The target was a transcriptional repressor from Solirubrobacterales.

Target sequence: MSTDVARDNGDWIEEAHRALAAGGHRTGGARTVVVELLGRVGGGVTAQELAMLAQQGPRPASLASVYRTLGILVDLGRLHPVDVGNGIARYELVLPDGQHRHHVVCRRCARTDVFEDEPLEEAIHAVERRTPFVVETHDVVLRGLCPDCAQDDGD

Starting nanobody sequence: QVQLQESGGGLVQAGGSLRLSCAASGRTFIISLMGWFRQAPGTEREFVAAILKNTGFTYYADSVKGRFTISIDKAKNTVYLQMNSLKPEDTAVYYCAANWYSDDNKLLSYWGQGTQVTVSS

Predicted structure:
């Protein structure tokens, strides 16, 4: 499923820049590149993938700058790292009461697709009301076989 | 180990089209990002387009936006570059790349041997 989620994450971009400025972090340069690229991608990206893309713009960002910016944004509550089972974090945007992107992973070829599902979010929210914890975020990872690997799982 | 093999280059008249292909083989499950770079004689290699394998997000150099389209066939581990409205300035050797981070980590970069595209005026 090639979901071309052409989401306008302009509000997230603005909030991220505001949070960076409020936290005393100088704006511009590499941080601007990283924040704006994150908004365009919409999440589901590793630090390495983001660094590769960020190196190609008119104001390239180094790998070190990308990692630093991601860490700051996680500390400010604007990003959430998700471990989809391969030991490498994929970063998702933290949206206010917004959609949550979840993952389905092929155990054979590591193909990863994203999905959103409103009934699932409603069920998770109901669980959040029942637990005594202050729930800050959630992740759902489904595991199985992609269509191609399922076909190769021959008899 | 990942091997990349380009095809589809050639000679074309200005205004014409070409479609480049890049087939990945080997340990292709480690590939998360694929793309195209190009290098004309006497210039540095420049970025053309990239696609994130997992999300399908595409990213283009300003010089090719609206004319070039990158796509991927995940089942074949093959990335394509559809090049339309070609200009003589597009003449270059086109390289397929995967995970091409060039800092101190060579394990993040894989490159094809290149395919020549020549656009005659």
């Amino acid at each position: 499923m090639s979901t071309d989620v052409a989401r306008d994450n302009g509000d997230w971009i603005e909030e991220a820049h505001r949070a960076l400025a409020a936290g005393g972090h100088r704006t511009g340069g590499a941080r601007t590149v990283v924040v704006e690229l994150l908004g365009r991608v919409g999440g589901g990206v590793t630090a390495q993938e983001l660094a590769m893309l960020a190196q190609q713009g008119p104001r390239p960002a180094s790998l070190a700058s990308v990692y630093r910016t991601l860490g700051i944004l996680v500390d400010l509550g604007r990003l959430h790292p998700v471990d989809v089972g391969n030991g490498i974090a994929r970063y998702e945007l933290v949206l206010p009461d917004g959609q949550h992107r979840h993952h389905v992973v092929c155990r054979r070829c590591a193909r990863t697709d994203v999905f959103e599902d409103e009934p699932l979010e409603e069920a998770i929210h109901a669980v959040e009301r029942r637990t005594p914890f202050v729930v800050e975020t959630h992740d759902v990872v489904l595991r199985g076989l992609c269509p191609d690997c399922a076909q190769d799982d021959g008899d | 180990q990942v091997q990349l093999q380009e095809s589809g280059g050639g000679l074309v008249q200005a205004g014409g089209s070409l479609r480049l292909s890049c087939a990945a083989s080997g340990r292709t499950f480690i590939i998360s990002l694929m793309g195209w770079f190009r290098q004309a004689p006497g210039t540095e290699r420049e970025f053309v387009a990239a696609i994130l394998k997992n999300t399908g997000f595409t990213y283009y150099a300003d010089s090719v936006k609206g004319r070039f389209t990158i796509s991927i066939d995940k089942a074949k581990n093959t990335v394509y570059l559809q090049m339309n409205s070609l200009k003589p300035e597009d003449t270059a050797v086109y390289y397929c790349a995967a995970n091409w981070y060039s800092d101190d980590n060579k394990l993040l970069s894989y490159w094809g041997q290149g395919t020549q595209v020549t656009v005659s005026s």

None of these binders was made or assayed, so every structure and outcome here is a prediction.

## Mutant 1: L52S, N54K, L108D

L52S replaced a CDR2 leucine that lay against the target's Glu49 and Leu53. N54K changed a nearby residue that grazed target Glu49, Arg90 and Thr112, and L108D a CDR3 residue with no lasting contact. The calculation disfavored the set, so the starting design remained the running best. None of the new residues held the target, and the binder shifted, losing contacts from its Phe29, Ser32 and Phe57. Removing leucine's nonpolar packing was a plausible cause, though it was not isolated.

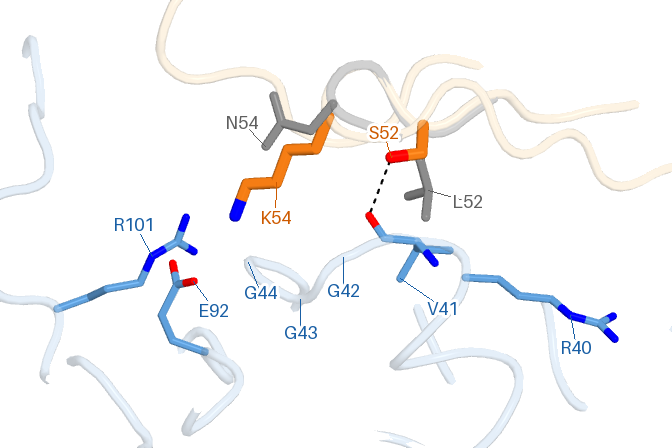
N54K and L52S, with the old binder laid onto the new pose, old side chains in gray, new ones in orange, and target residues including Arg40, Val41 and Glu92 in blue. In every panel, a dashed line is a polar contact in that particular model; a bond that most other predictions lack is treated as absent in the text.

## Mutant 2: Y101F

In CDR3, Y101F removed the hydroxyl from a tyrosine that touched target Ala51, Met52, Gln55 and Leu63 and hydrogen-bonded to the Leu63 backbone. The edit was computed to be neutral and was not kept. Phe101 rested on target Gln48 and Met52, suggesting that the hydrogen bond was dispensable.

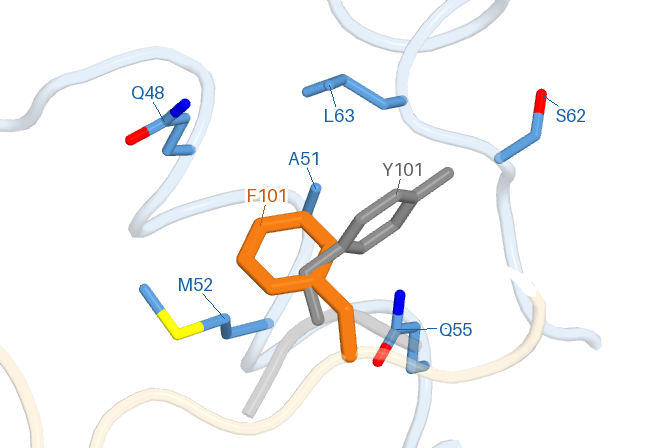
Y101F with target Gln48, Ala51, Met52, Gln55 and Leu63.

## Mutant 3: A50L, S102L, L108P

A50L in CDR2 and S102L in CDR3 enlarged residues that only brushed target Leu53 and Gln55, respectively, while L108P changed a noncontacting position. Together they were predicted to destabilize the complex. Leu50 reached target Leu53 and Gln56, and Leu102 met Gln55, but binder Ser32 lost its hydrogen bond to target Glu49 and binder Tyr59 left Leu53. The added bulk may have displaced useful contacts, or proline may have strained CDR3.

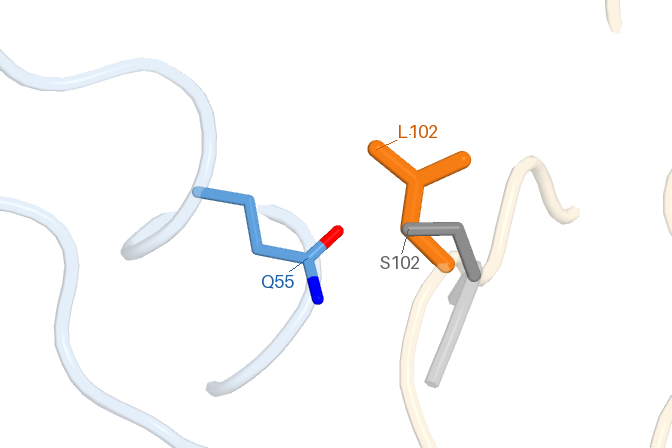
S102L with target Gln55.

## Mutant 4: L33V, L52Q, L108I

L33V shortened a CDR1 residue resting on target Met52 and Leu53, L52Q put an amide where leucine met target Glu49 and Leu53, and L108I altered a residue without a steady partner. This mutant was strongly disfavored by the calculation. It could not be placed reliably on the target, so contacts offered no explanation, although weakening both nonpolar partners of Leu53 was a possible cause.

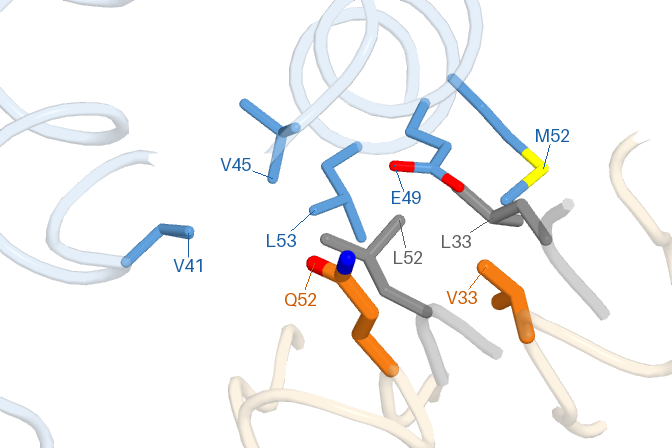
L52Q and L33V with target Glu49, Met52 and Leu53.

## Mutant 5: F29H

F29H put a smaller, more polar ring in CDR1, where phenylalanine leaned on target Cys109. Predicted stability hardly changed, and the edit was left behind. His29 kept that contact, while a shift in pose relieved the like-charge pairing of binder Lys74 and target Arg111. The site did not appear to require phenylalanine.

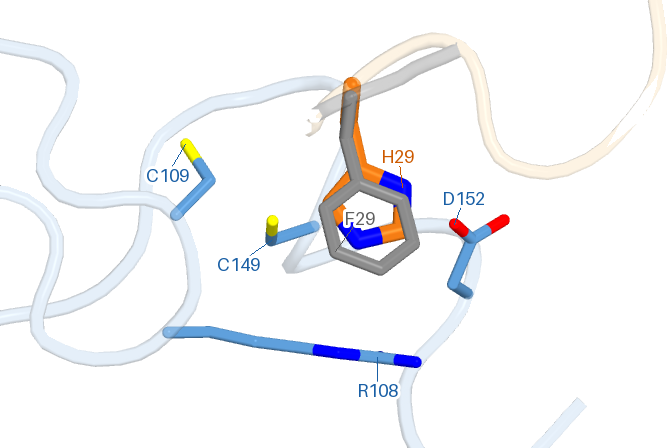
F29H with target Arg108 and Cys109, the old binder laid onto the new pose.

## Mutant 6: A50Y, N99L, D103F

A50Y enlarged the CDR2 alanine that grazed target Leu53. In CDR3, N99L replaced a residue lying on target Met52, and D103F one that skimmed target Leu63. The combination was computed to be unfavorable. In a shifted pose, Tyr50 met target Leu53 and Gln56, Leu99 kept Met52, and Phe103 reached target Asn86 and Ala110. These contacts did not explain the loss, though bulk at position 50 was a feature shared with mutant 3.

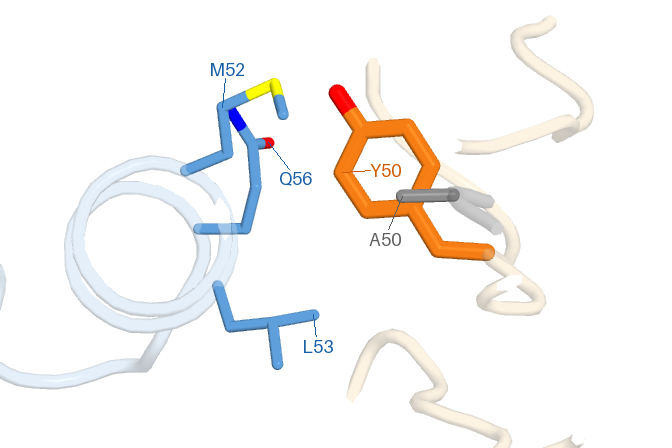
A50Y with target Met52, Leu53 and Gln56.

## Mutant 7: L33I

L33I moved the branch point of the CDR1 side chain that sat on target Met52 and Leu53. It was predicted to stabilize the complex, and this mutant became the running best. Ile33 lay against target Glu49 and Met52, and the pose shifted, even bringing framework Lys65 near the like-charged target Arg40. Binder Tyr101 now faced target Thr46, and binder Trp100 no longer rested on target Gln56. Isoleucine is as large as leucine and similarly nonpolar, so the gain probably came from a shape better suited to this helix.

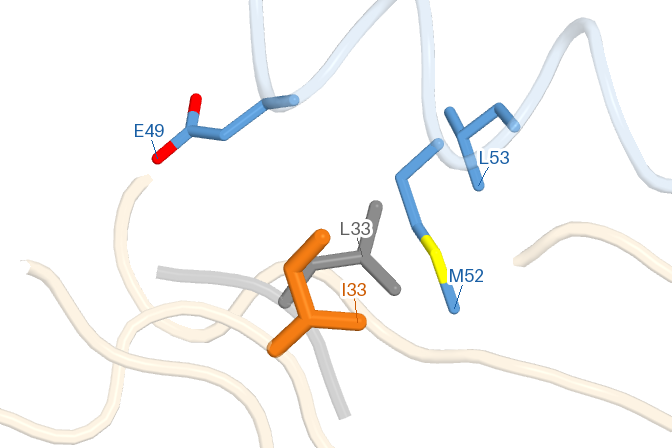
L33I with target Glu49, Met52 and Leu53.

## Mutant 8: N54T, F57Y, Y59I

These edits all fell in CDR2. N54T changed a residue loosely adjoining target Arg90 and Ala110 to Thr112, F57Y a ring on target Arg40, Val41 and Leu53, and Y59I a ring on target Leu37, Arg40 and Leu53. The calculation disfavored them relative to the running best. Tyr57 kept its packing and hydrogen-bonded to Arg40, but Ile59 only grazed Leu53, and framework Phe37 left target Gln56 as the pose moved. Losing the broad ring at 59 may have outweighed the new bond.

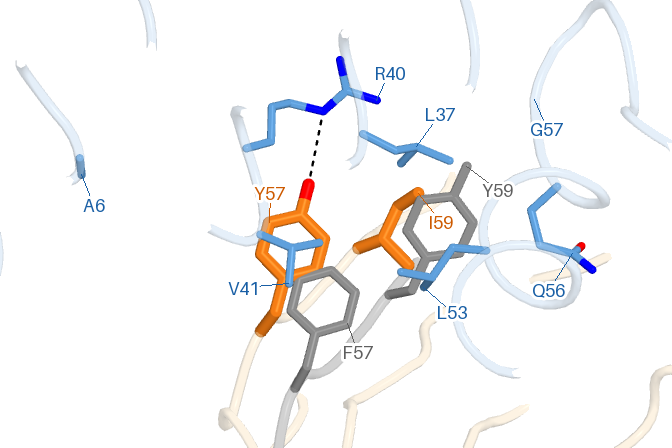
F57Y and Y59I with target Leu37, Arg40, Val41 and Leu53.

## Mutant 9: N54S

N54S alone shortened the CDR2 asparagine that skirted target Arg90 and Ala110 to Thr112. The calculation showed no clear preference, so asparagine stayed. Ser54 made similarly faint contacts, including target Gly44, Glu49 and Arg90, as might be expected at the rim of an interface.

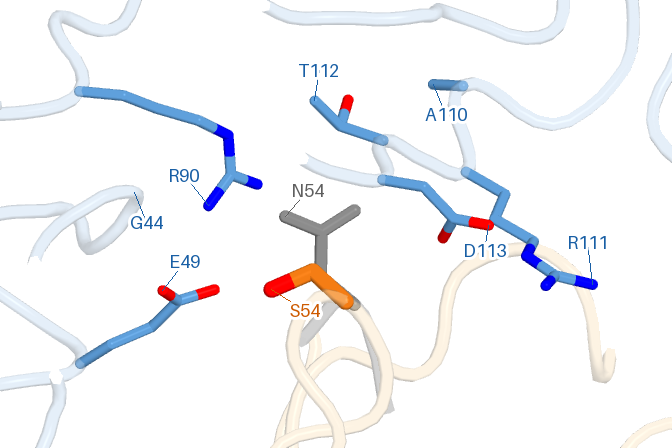
N54S with target Gly44, Glu49, Arg90 and Thr112.

## Mutant 10: F29N, Y101W, L107Y

F29N replaced the CDR1 ring on target Cys109. In CDR3, Y101W changed a tyrosine that hydrogen-bonded to target Thr46 and touched Gln48 and Ile88, and L107Y a leucine that held target Gln48 through packing and a backbone hydrogen bond. The set was computed to be about neutral and was not adopted. Both hydrogen bonds disappeared, but Asn29 and Tyr107 kept their packing partners. Trp101 settled on target Ala51, Met52 and Leu63, which perhaps compensated.

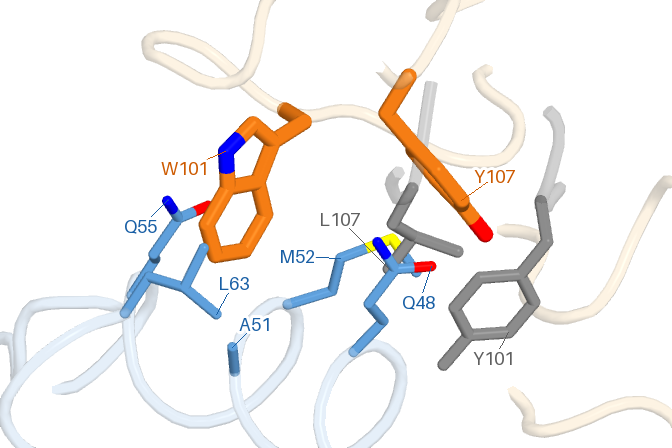
Y101W and L107Y with target Gln48, Ala51, Met52 and Leu63, the old binder laid onto the new pose.

## Mutant 11: F29Y

F29Y added a hydroxyl to the CDR1 ring beside target Cys109. It was predicted neither to stabilize nor to destabilize the complex appreciably, and the running best stood. Tyr29 kept the contact, as histidine and asparagine had, suggesting an undemanding site.

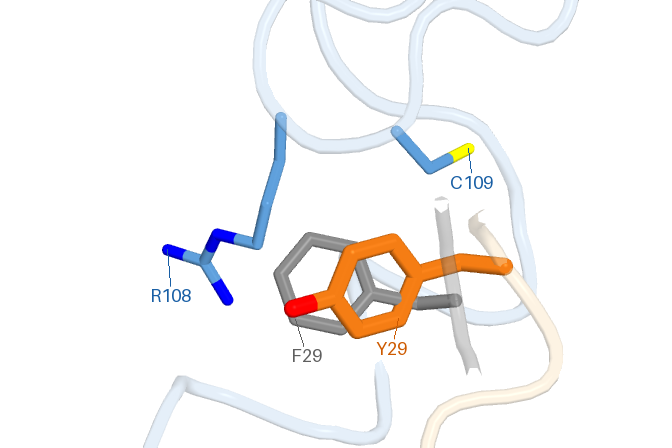
F29Y with target Arg108 and Cys109.

## Mutant 12: F57W, Y101F, L107I

F57W enlarged the CDR2 ring on target Arg40, Val41 and Leu53, while Y101F and L107I changed the CDR3 residues hydrogen-bonded to target Thr46 and Gln48. The result was computed to be highly unfavorable. Trp57 kept its partners and bonded to the Arg40 backbone, but binder Tyr59 lost target Leu37, and Phe101 and Ile107 scarcely reached the target. Crowding in CDR2 and loosening of CDR3 may both have contributed. Y101F had been neutral in mutant 2, but the tyrosine had different partners there.

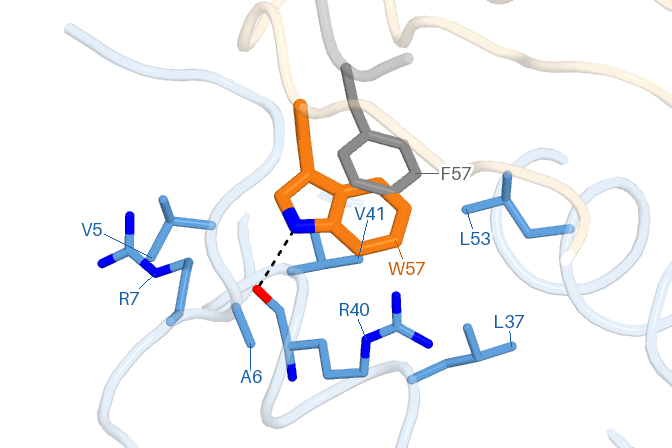
F57W with target Leu37, Arg40, Val41 and Leu53.

## Mutant 13: T55S, K106G, L107R

T55S trimmed a CDR2 residue that brushed target Gly43 and Gly44. In CDR3, K106G and L107R replaced a faint and a close partner of target Gln48, respectively. The calculation was indifferent to the set, and it was not kept. None of the new residues made lasting contact, but binder Ser102 gained a hydrogen bond to target Gln55 and binder Lys65 moved away from target Arg40, possibly offsetting the losses.

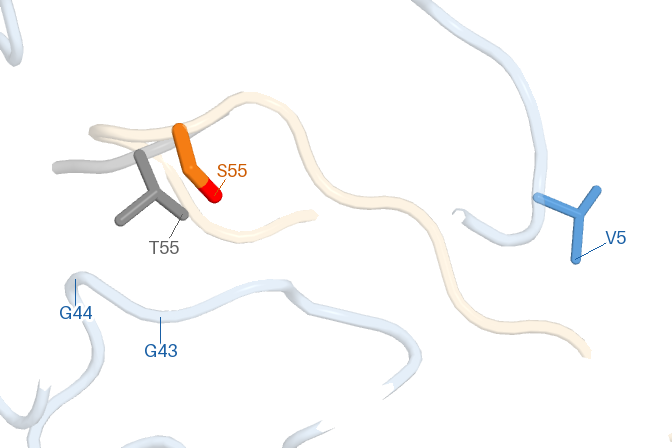
T55S with target Val5, Gly43 and Gly44.

## Mutant 14: F57V

F57V exchanged the CDR2 ring spanning target Arg40, Val41 and Leu53 for a short, branched side chain. This single edit was predicted to destabilize the complex severely. Val57 reached only Val41, and binder Leu52 also lost target Leu53, although binder Leu107 gained target Glu49. Being nonpolar was apparently not enough, and the patch seemed to need the ring's reach and flat face.

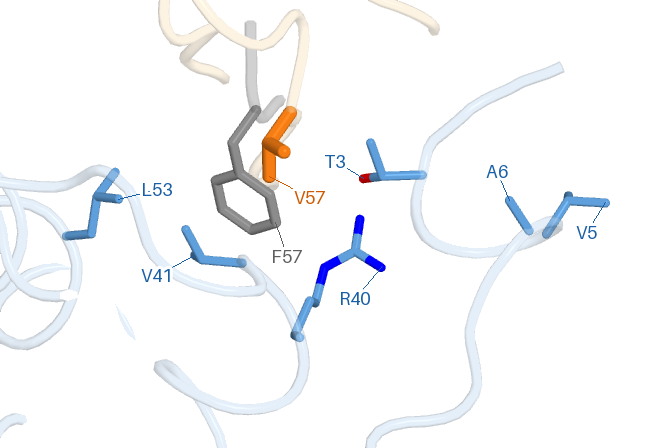
F57V with target Arg40, Val41 and Leu53.

## Mutant 15: F57V, N99A, K106L

F57V again replaced the ring on target Arg40, Val41 and Leu53, now with N99A and K106L at CDR3 positions that lightly touched target Met52 and Gln48. The calculation heavily disfavored this mutant. No dependable pose emerged from which to read contacts. Given mutant 14, valine at 57 was probably enough to cause the loss, and the other edits did not rescue it.

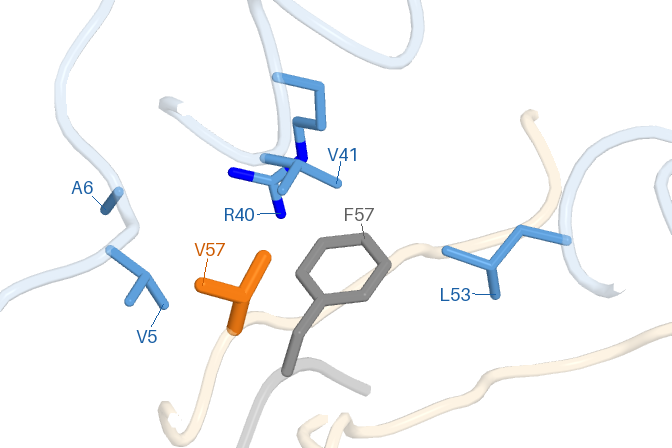
F57V with target Val5, Ala6, Arg40, Val41 and Leu53.

## Mutant 16: Y101H

Y101H put a smaller ring in CDR3 where tyrosine bonded to target Thr46 and lay against Gln48 and Ile88. Computed stability stayed about level, so tyrosine was retained. His101 moved onto target Met52, which suggested that a ring here could find more than one acceptable seat.

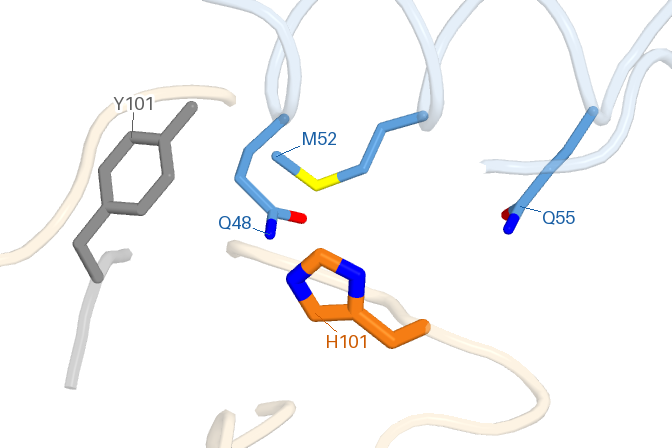
Y101H with target Gln48, Met52 and Gln55, the old binder laid onto the new pose.

## Mutant 17: I30S, T55N, W100A

I30S in CDR1 and W100A in CDR3 removed nonpolar side chains that had no steady partner in the running best, and T55N changed the CDR2 residue skimming target Gly43 and Gly44. The mutant was favored by the calculation and became the running best. Ser30 and Ala100 stayed clear of the target, and Asn55 only grazed its Val41 and Gly43.

Elsewhere, binder Tyr59 reached target Gln56, binder Leu107 met target Glu49, and binder Tyr101 traded packing on target Gln48 for a hydrogen bond to Glu49. Shedding unused bulk may have let the loops settle, but no single edit could be credited.

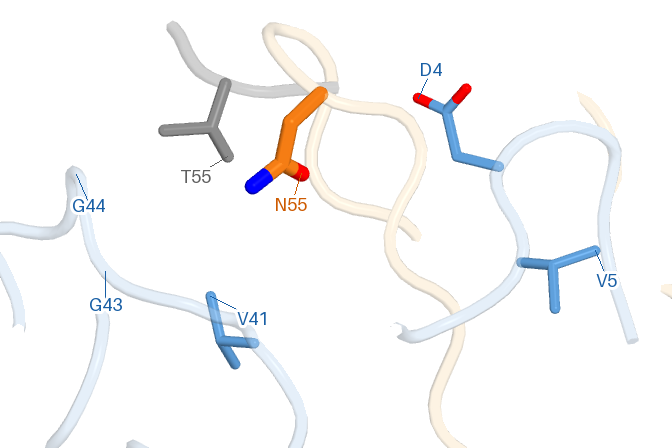
T55N with target Val41, Gly43 and Gly44.

## Mutant 18: S32E, N55S, Y101S

S32E changed a CDR1 serine lying against target Glu49, and N55S a CDR2 residue brushing target Val41 and Gly43. Y101S replaced the CDR3 tyrosine that bonded to target Thr46 and Glu49 and rested on Ile88. A large destabilization of the complex was predicted, and the edits were dropped. Glu32 placed its negative charge beside Glu49, Ser55 lost contact, and Ser101 merely grazed target Cys109. As the pose shifted, binder Asn99 left target Met52 and binder Asn105 lost hydrogen bonds to target Gln48 and Asn86. Charge repulsion and loss of the ring were both plausible causes.

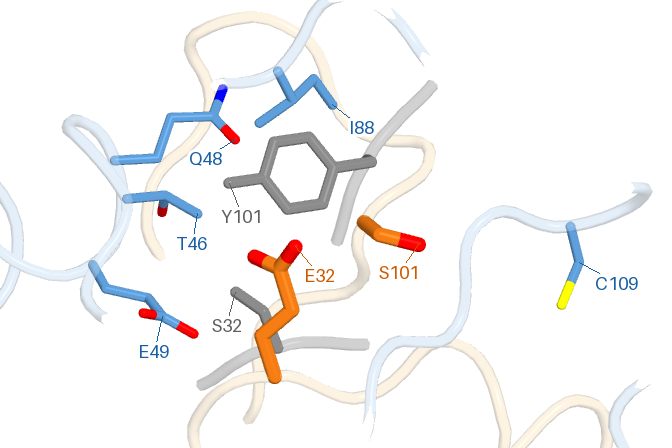
Y101S and S32E with target Thr46, Glu49, Ile88 and Cys109.

## The final design

The overall best was mutant 17, which carried I30S, L33I, T55N and W100A. The calculation favored it over the starting design, and its interface was modelled with moderate confidence.

Final sequence: QVQLQESGGGLVQAGGSLRLSCAASGRTFSISIMGWFRQAPGTEREFVAAILKNNGFTYYADSVKGRFTISIDKAKNTVYLQMNSLKPEDTAVYYCAANAYSDDNKLLSYWGQGTQVTVSS

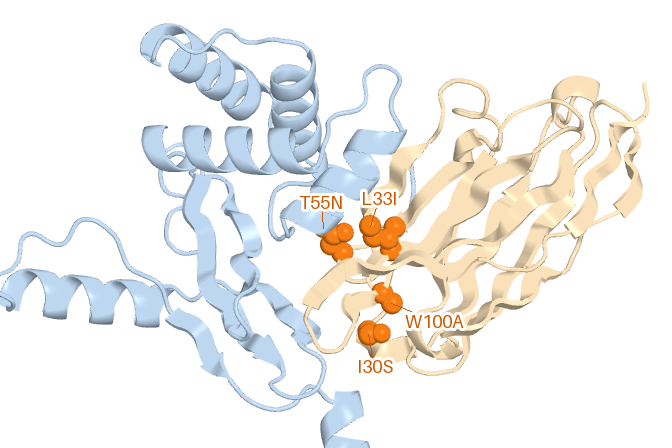
The final complex, with the target in pale blue, the binder in pale orange, and the side chains changed by I30S, L33I, T55N and W100A as orange spheres.

## What the predictions favored

The modelled interface centered on the target's helical residues Leu37, Arg40, Val41, Gln48, Glu49, Met52, Leu53 and Gln56. The clearest preferences, each isolated by a single edit, were isoleucine over leucine at binder position 33 and phenylalanine over valine at 57. Tyrosine and tryptophan at 57 added hydrogen bonds but appeared only in disfavored combinations. Combined edits also suggested keeping a nonpolar Leu52 and an aromatic Tyr59 in the binder, both against target Leu53. Framework Phe37 and Phe47 rested on target Gln56 and were never varied.

In CDR3, Tyr101, Asn105 and Leu107 supplied hydrogen bonds, although those from 101 and 107 were sometimes lost at no net predicted cost. Position 101 accepted other rings in several mutants, binder position 29 tolerated varied side chains, and 54 accepted serine. Small residues at 30 and 100 were favored as a set with Asn55.

The predictions argued most directly against shrinking Phe57. Less certainly, because the edits came in groups, they argued against bulk at binder position 50, polar residues at 52, an acid at 32 facing target Glu49, and removing the ring at 59 or 101.